# Mutating a helical minibinder against a GIY-YIG nuclease

A surface that mixes both kinds of charge with exposed backbone and nonpolar side chains poses an awkward chemical problem: a binder must cover the greasy parts while replacing the water it strips from the polar ones. The site studied here, on a GIY-YIG nuclease family protein from Thermoplasmata, was such a surface. All structures and outcomes below were computed predictions, and none came from an experiment.

Target sequence, possibly one domain of the protein: MRKGTYALLVELKKDEEIEVGKLGILSFKKGYYTYIGSAMGGLDGRIRRHLRKNKKKHWHIDYLLEKGEIIKVLFIEEKKECGIASLLKDEFYGIAGFGSSDCKCKTHLFYSRGAKAILDKLRSSGMKNYEAVSH

Starting minibinder, 86 residues: NEEKDEIVKEILALMERLDRALYNEEKAEEKLEKYGSEILYLAEKYVPEKESKEFIKYFLKAIESYFKGNAKEMEENIFKAADVLS

Predicted starting complex, target first:
């Protein structure tokens, strides 16, 4: 059972207004959103849940996934959730309060107009492609 | 209706925060007591009794699983508890 940090690259094909639990209604521009998460119960199980389409909404990311599509998943078998979020904060626009953070990072969701720059950043930090997206 | 919906959103936000705190393990037991006691308080006081009792059953089982070192079972019961409220 692999534990660690994962990243979900989510594509929104149009601007959306989404009610995100306690955060209220947030405006999301068309483009790419990268969610940084972790999995105590194992990466495979948590990622599989994110890939399911018909599920009850519990976490903030669940609300975004009703409108967006996961197009890439990356992972690293290390406890680097807040560290990777901090790296992305320096370069990419963060959606304030997203993910109910309990650490120094202020958000777990980052916007980019294109996918290449943020994927390059994630890979340079040691994250690898998660190959079970289609499985 | 609207008041219950806001309380459920609060409980779910606290549960998401707890899930992240337990992953980091730093002061995990302190944070479990902090967030867990608030979650239980809100559930007992503001959620209808039948839902509240079922929620608390799964939530306490998740806590038990955490202390037994069974992270998979803990996660399963966390989501079962959240399902009760959703």
């Amino acid at each position: 059972m692999r534990k660690g940090t994962y990243a979900l690259l989510v594509e929104l094909k149009k601007d959306e207004e989404i009610e995100v639990g306690k955060l209220g209604i947030l405006s999301f521009k068309k483009g790419y959103y990268t969610y940084i998460g972790s999995a105590m119960g194992g990466l495979d199980g948590r990622i599989r849940r994110h890939l399911r389409k018909n599920k009850k909404k519990h976490w903030h990311i669940d609300y975004l996934l009703e409108k967006g599509e996961i197009i890439k998943v990356l992972f690293i078998e290390e406890k680097k959730e807040c560290g990777i979020a901090s790296l992305l904060k320096d370069e990419f626009y963060g959606i304030a309060g997203f993910g109910s953070s309990d650490c120094k990072c202020k958000t777990h969701l980052f916007y980019s107009r294109g996918a290449k720059a943020i994927l390059d950043k994630l890979r340079s930090s040691g994250m690898k492609n998660y190959e079970a997206v289609s499985h | 209706n609207e008041e219950k919906d806001e309380i459920v959103k609060e409980i779910l936000a606290l549960m998401e925060r707890l899930d992240r705190a337990l992953y980091n393990e730093e002061k995990a037991e302190e944070k479990l007591e902090k967030y867990g006691s608030e979650i239980l308080y809100l559930a007992e006081k503001y959620v209808p009794e039948k839902e509240s009792k079922e929620f608390i059953k799964y939530f306490l089982k998740a806590i038990e699983s955490y202390f037994k070192g069974n992270a998979k079972e803990m996660e399963e019961n966390i989501f079962k508890a959240a399902d009760v409220l959703s």

The binder met the target mainly through helices 1 and 4. Every mutation was made in the binder, and each mutant was compared with the parent sequence, meaning the best design up to that point.

## M74→V

M74, in helix 4, rested against target M40. Replacing it with valine was predicted to improve binding greatly, and the mutant became the parent sequence. V74 touched both M40 and G41 of the target. Helix 1 contacts changed too: binder L12 reached target H58, and binder R17 hydrogen-bonded to the backbone of target S101, although binder E16 lost its bond to target S100. The compact, branched side chain may have let both helices settle more favorably.

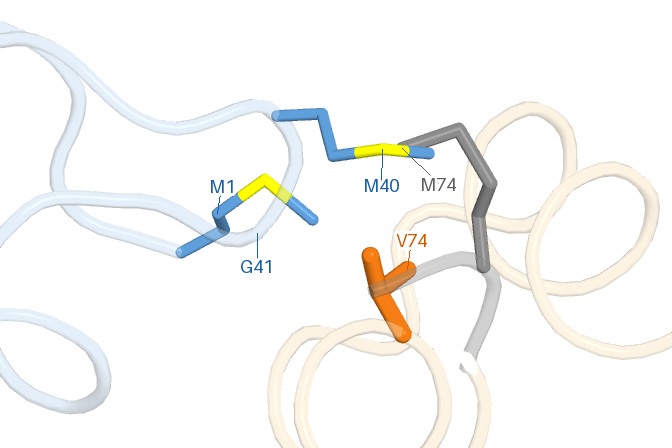
M74→V near target M1, M40 and G41, with the old side chain gray, the new one orange and target residues blue. The close-ups each come from a single predicted structure, whose polar contacts are dashed; the description keeps to bonds found in a majority of the models.

## Y23→Q

Y23, in helix 1, lay against target K3, G4, S38 and K79 and hydrogen-bonded to the backbone of E78 and K79. Glutamine was predicted to impair binding. Q23 retained target S38 and bonded to the M40 backbone but lost the other partners, suggesting that a flexible amide could not replace the ring's breadth and reach.

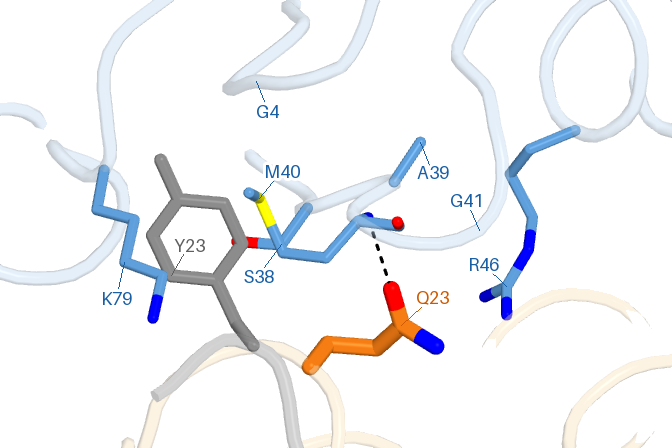
Y23→Q with nearby target residues, including G4, S38, M40 and K79.

## K31→R/E75→D

K31 in helix 2 formed a salt bridge with target D102, while E75 in helix 4 paired with target R46 and touched G45. Together, the mutations were predicted to impair binding. Both salt bridges survived, but the shorter D75 leaned on target G41 instead of G45 and R46, and binder D19 lost contacts with target M40. Preserving charge was apparently insufficient, though this pair could not separate the two effects.

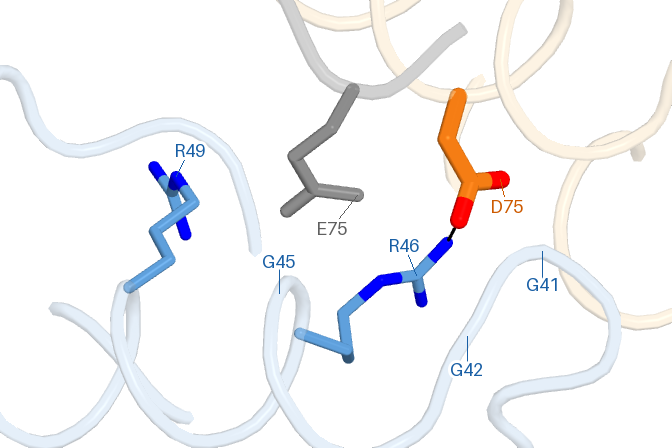
E75→D beside target G41, G42, G45, R46 and R49.

## A13→D/L22→F

In helix 1, A13 only grazed target S100, and L22 sat against target M40. This mutant was predicted to impair binding. D13 hydrogen-bonded to target H60 and the K22 backbone, but F22 found no stable contact, and binder E6 came near the like-charged target E19. Lost packing or repulsion may have outweighed the new bonds.

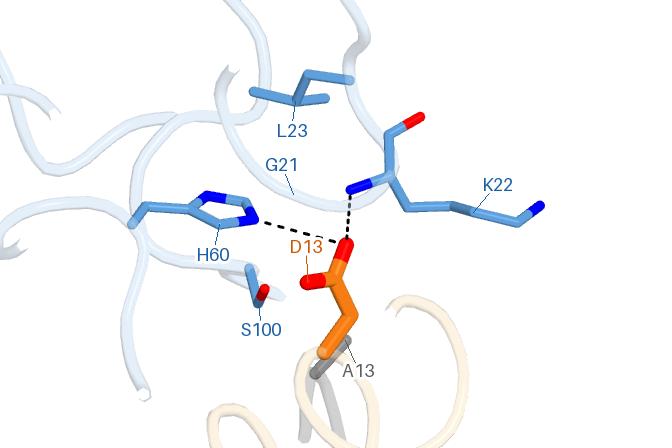
A13→D among target G21, K22, L23, H60 and S100.

## L22→F

L22, with its contact to target M40, was next mutated alone. The prediction was impaired binding. Here F22 still touched that methionine, but binder L12 lost target H58 and binder R17 lost target S101. The bulkier ring probably altered how helix 1 was seated.

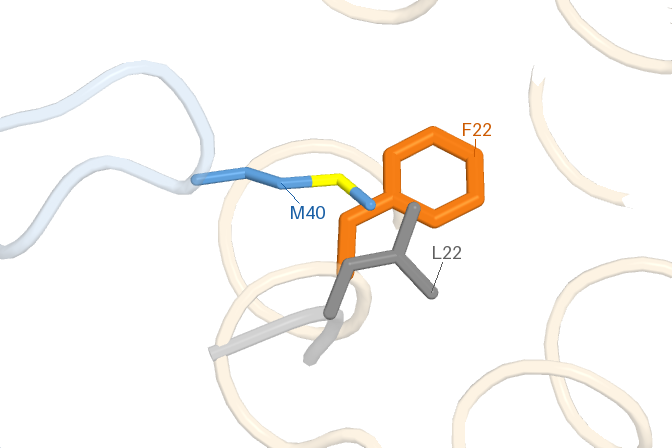
L22→F next to target M40.

## K31→R

K31 both lay against target D102 and paired with its charge. Arginine alone was predicted to impair binding. R31 kept the salt bridge without the close packing, which was a weak explanation, since it had kept both in K31→R/E75→D. The result did mean that the earlier loss could not be assigned to E75→D.

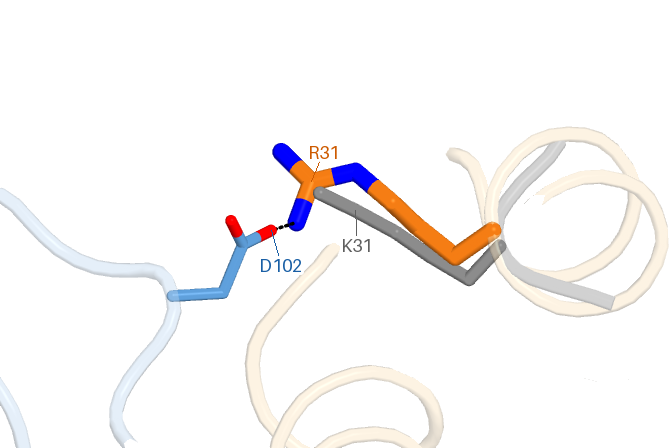
K31→R opposite target D102.

## Y23→Q/A71→G

Y23 spanned the target patch around G4, S38 and K79, and A71 in helix 4 touched target M1. Changing both was predicted to impair binding. Q23 turned toward target R46 and bonded to the backbone of M40 and G41, while G71 merely brushed target G41. As with Y23→Q alone, new hydrogen bonds seemed not to repay the loss of the ring.

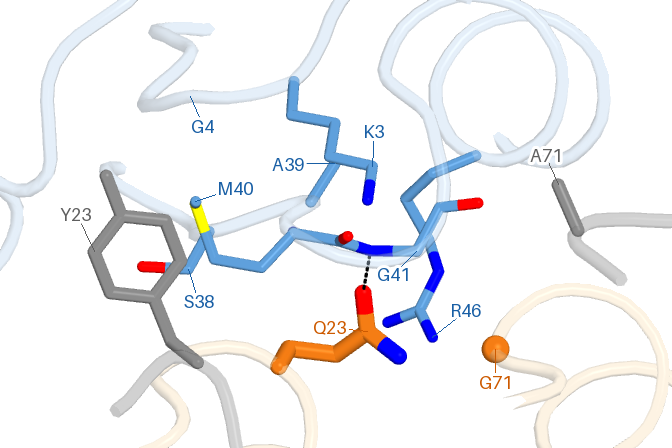
Y23→Q/A71→G with target K3, G4, S38, A39, M40, G41 and R46.

## Y23→Q/K31→R

This mutant replaced Y23, which reached the backbone of target E78 and K79, and K31, the partner of target D102. The combination was predicted to impair binding. Q23 again bonded to the backbone of target M40 and G41, and R31 held on to target D102. Each mutation had been unfavorable alone, and neither appeared to rescue the other.

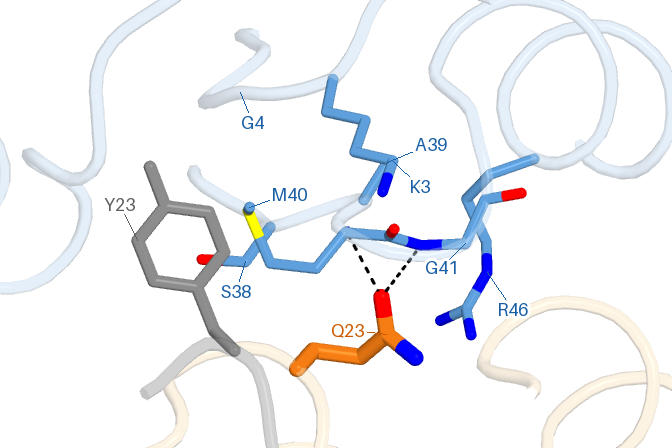
Y23→Q amid target residues including K3, S38, M40, G41 and R46.

## R20→L/A71→Y

R20, in helix 1, formed a salt bridge with target E81 and hydrogen bonds with target Y35, H108 and the backbone of I36 and G99. A71 touched target M1. The mutations were predicted to impair binding severely. The mutant could not be placed reliably on the target, leaving no new contacts to interpret. Leucine lacks arginine's charge and side-chain donors, a plausible cause, but the bulk of Y71 may also have contributed.

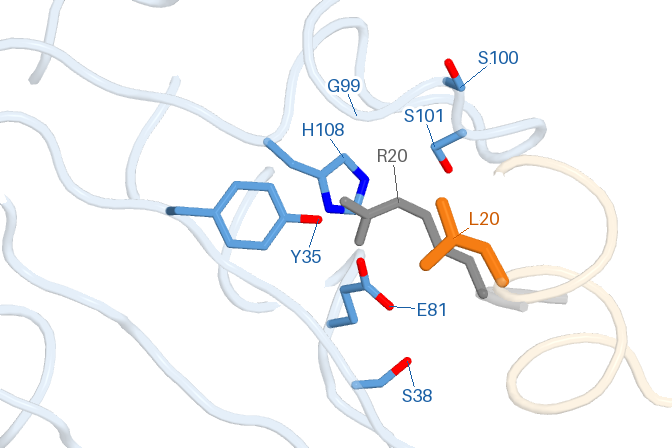
R20→L with target residues including Y35, E81, G99 and H108.

## D19→A

D19, in helix 1, paired with target R46 and hydrogen-bonded to target W59 and the M40 backbone. Trimming it to alanine was predicted to impair binding sharply. A19 made no lasting contact, and binder M15 also lost target W59. The carboxylate had probably tied these separate stretches of the target to helix 1 in a way no methyl group could.

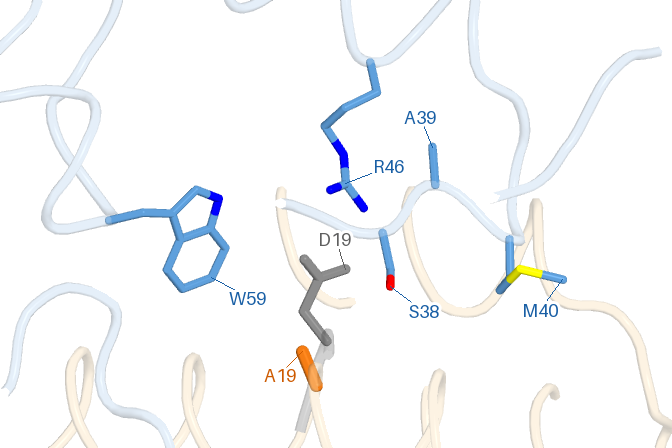
D19→A facing target S38, A39, M40, R46 and W59.

## A13→D/A71→G

A13 lay just within reach of target S100, and A71 contacted target M1. This pair was predicted to improve binding, and both mutations joined M74→V in the parent sequence. D13 hydrogen-bonded to target S100 and rested against K22, whose positive charge may have suited it. G71 only skimmed target M1 and G41.

Neither mutation was tested alone, so neither could take the credit. Each had earlier appeared in a poorer mutant, beside L22→F or Y23→Q, and those partners were unfavorable by themselves.

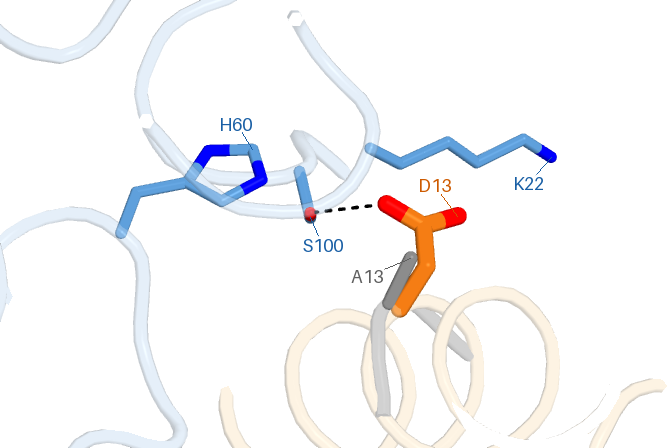
A13→D near target K22, H60 and S100.

## E75→I

E75 lay along target G45 and R46 and formed a salt bridge with the latter. Isoleucine was predicted to impair binding greatly. I75 touched target G41 and G45 but no longer engaged R46. The likely cost was removing a counter-charge from that arginine, a role aspartate had still filled in the earlier, milder loss.

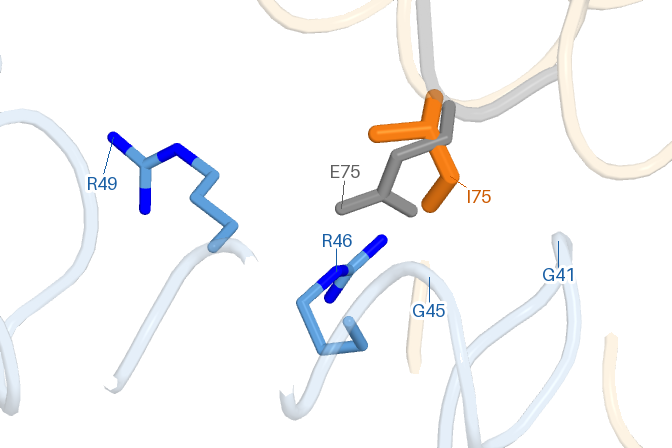
E75→I beside target G41, G45, R46 and R49.

## F79→V

F79, in helix 4, nestled among target R46, R49, H58 and W59. A large impairment of binding was predicted for valine. V79 made only glancing contact with target R49 and H58, while binder L12 and M15 lost target H58 and W59, respectively. Hydrophobicity alone seemed inadequate here, where a broad ring could lie against both arginines and aromatic side chains.

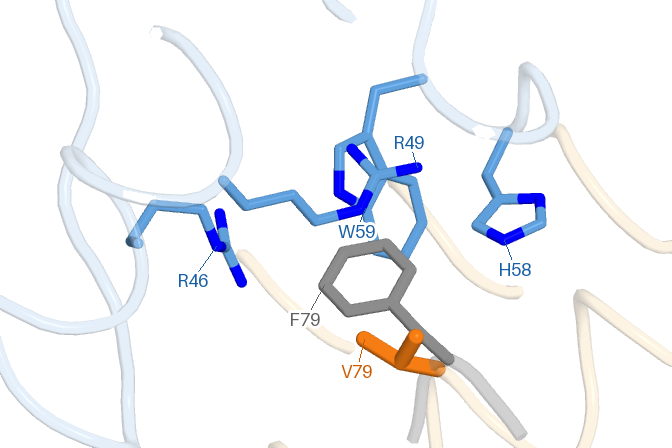
F79→V among target R46, R49, H58 and W59.

## R20→Q/L22→I

R20 held its polar network around target Y35, E81 and H108, and L22 covered part of target M40. The double mutation was predicted to impair binding severely, and no trustworthy bound arrangement emerged. Glutamine can donate hydrogen bonds but is shorter than arginine and neutral. Both mutants lacking R20 fared alike, which pointed to that residue, although each carried a second mutation.

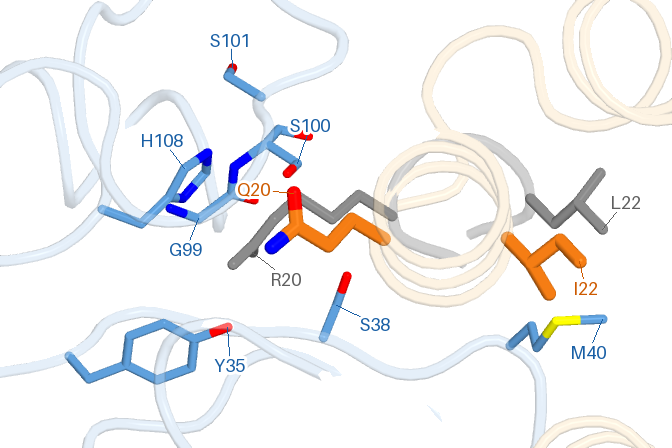
R20→Q/L22→I laid onto the parent sequence's pose, with target residues including Y35, M40, G99 and H108.

## D13→S/Y66→T

D13 touched target K22 and bonded to target S100, while Y66 in helix 3 met target M40. These smaller side chains were predicted to impair binding. S13 had only faint contact with target K22, H60 and S100, whereas T66 still reached target M40. Either the lost aspartate interactions or the missing ring could have been responsible.

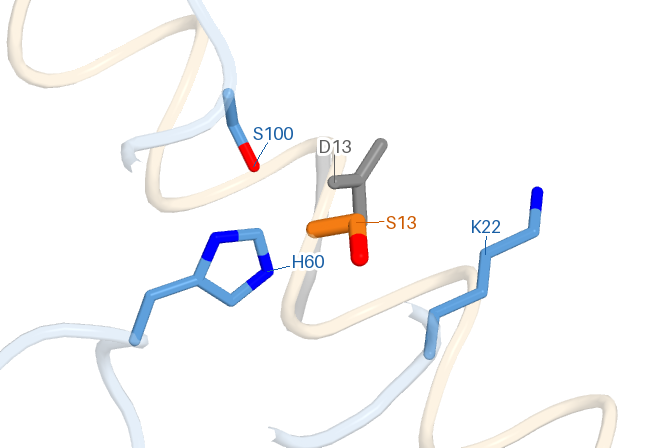
D13→S near target K22, H60 and S100.

## E16→K/D19→E

E16, in helix 1, contacted target W59, G99 and S100 and bonded to the H60 backbone. D19 linked target M40, R46 and W59. Mutating both was predicted to impair binding drastically. The modelled complex was too uncertain to yield contacts. A lysine side chain cannot accept a backbone hydrogen bond, and the longer glutamate may have misplaced the charge at position 19, but their shares remained unresolved.

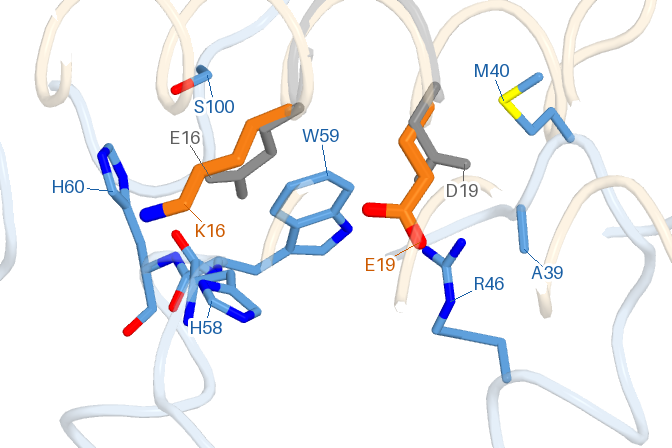
E16→K/D19→E superimposed on the parent sequence's pose, with target residues including M40, R46, W59, H60 and S100.

## D19→Q/G71→M

D19 supplied a salt bridge to target R46 and hydrogen bonds to target M40 and W59, while G71 scarcely met target M1 and G41. The two mutations were predicted to impair binding. Q19 kept only marginal contact with target R46 and W59, and M71 settled against target M40. Loss of the carboxylate was again a likely cost. The setback was smaller than with D19→A, perhaps because glutamine stayed polar or methionine compensated, though the parent sequences also differed.

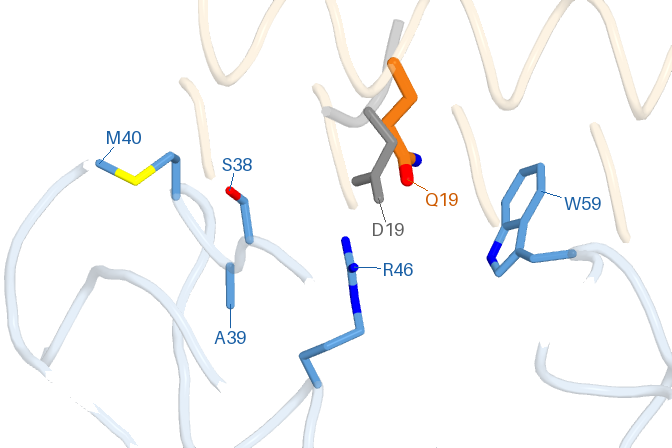
D19→Q facing target S38, A39, M40, R46 and W59.

## The resulting design

The best design was A13→D/A71→G/M74→V. It was predicted to bind far better than the starting minibinder, and its interface was modelled with confidence.

Final sequence: NEEKDEIVKEILDLMERLDRALYNEEKAEEKLEKYGSEILYLAEKYVPEKESKEFIKYFLKAIESYFKGNGKEVEENIFKAADVLS

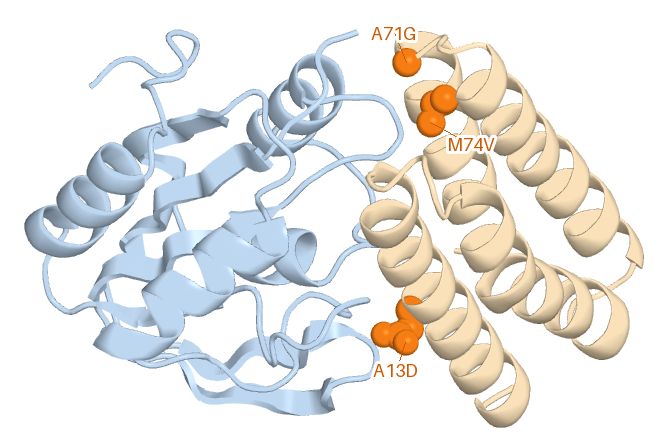
The whole final complex, with the target pale blue, the binder pale orange and side chains that differ from the start as orange spheres.

## What this target wants from a binder

On helix 1, the predictions favored a closely fitted polar core. Aspartate at binder position 19 served target R46, W59 and the M40 backbone at once. Arginine at 20 matched target E81 and nearby hydrogen-bond partners, and glutamate at 16 met the target H60 backbone, though these two positions were tested only in double mutants. Around that core, tyrosine was preferred at 23, leucine at 22 and, on helix 2, lysine at 31 opposite target D102.

On helix 4, the predictions favored a compact valine at 74 against target M40 and G41, an acidic residue at 75 for target R46, and an aromatic ring at 79 beside target R46, R49, H58 and W59. Glycine at 71 and aspartate at 13 were favored as a pair.

The changes to avoid, by the same predictions, were removing either acid facing target R46, shrinking the rings at binder positions 23 and 79, placing a bulky ring at 22 and, probably, replacing binder R20. Even keeping a charge or finding new hydrogen bonds did not ensure better predicted binding when the side chain's length and shape changed.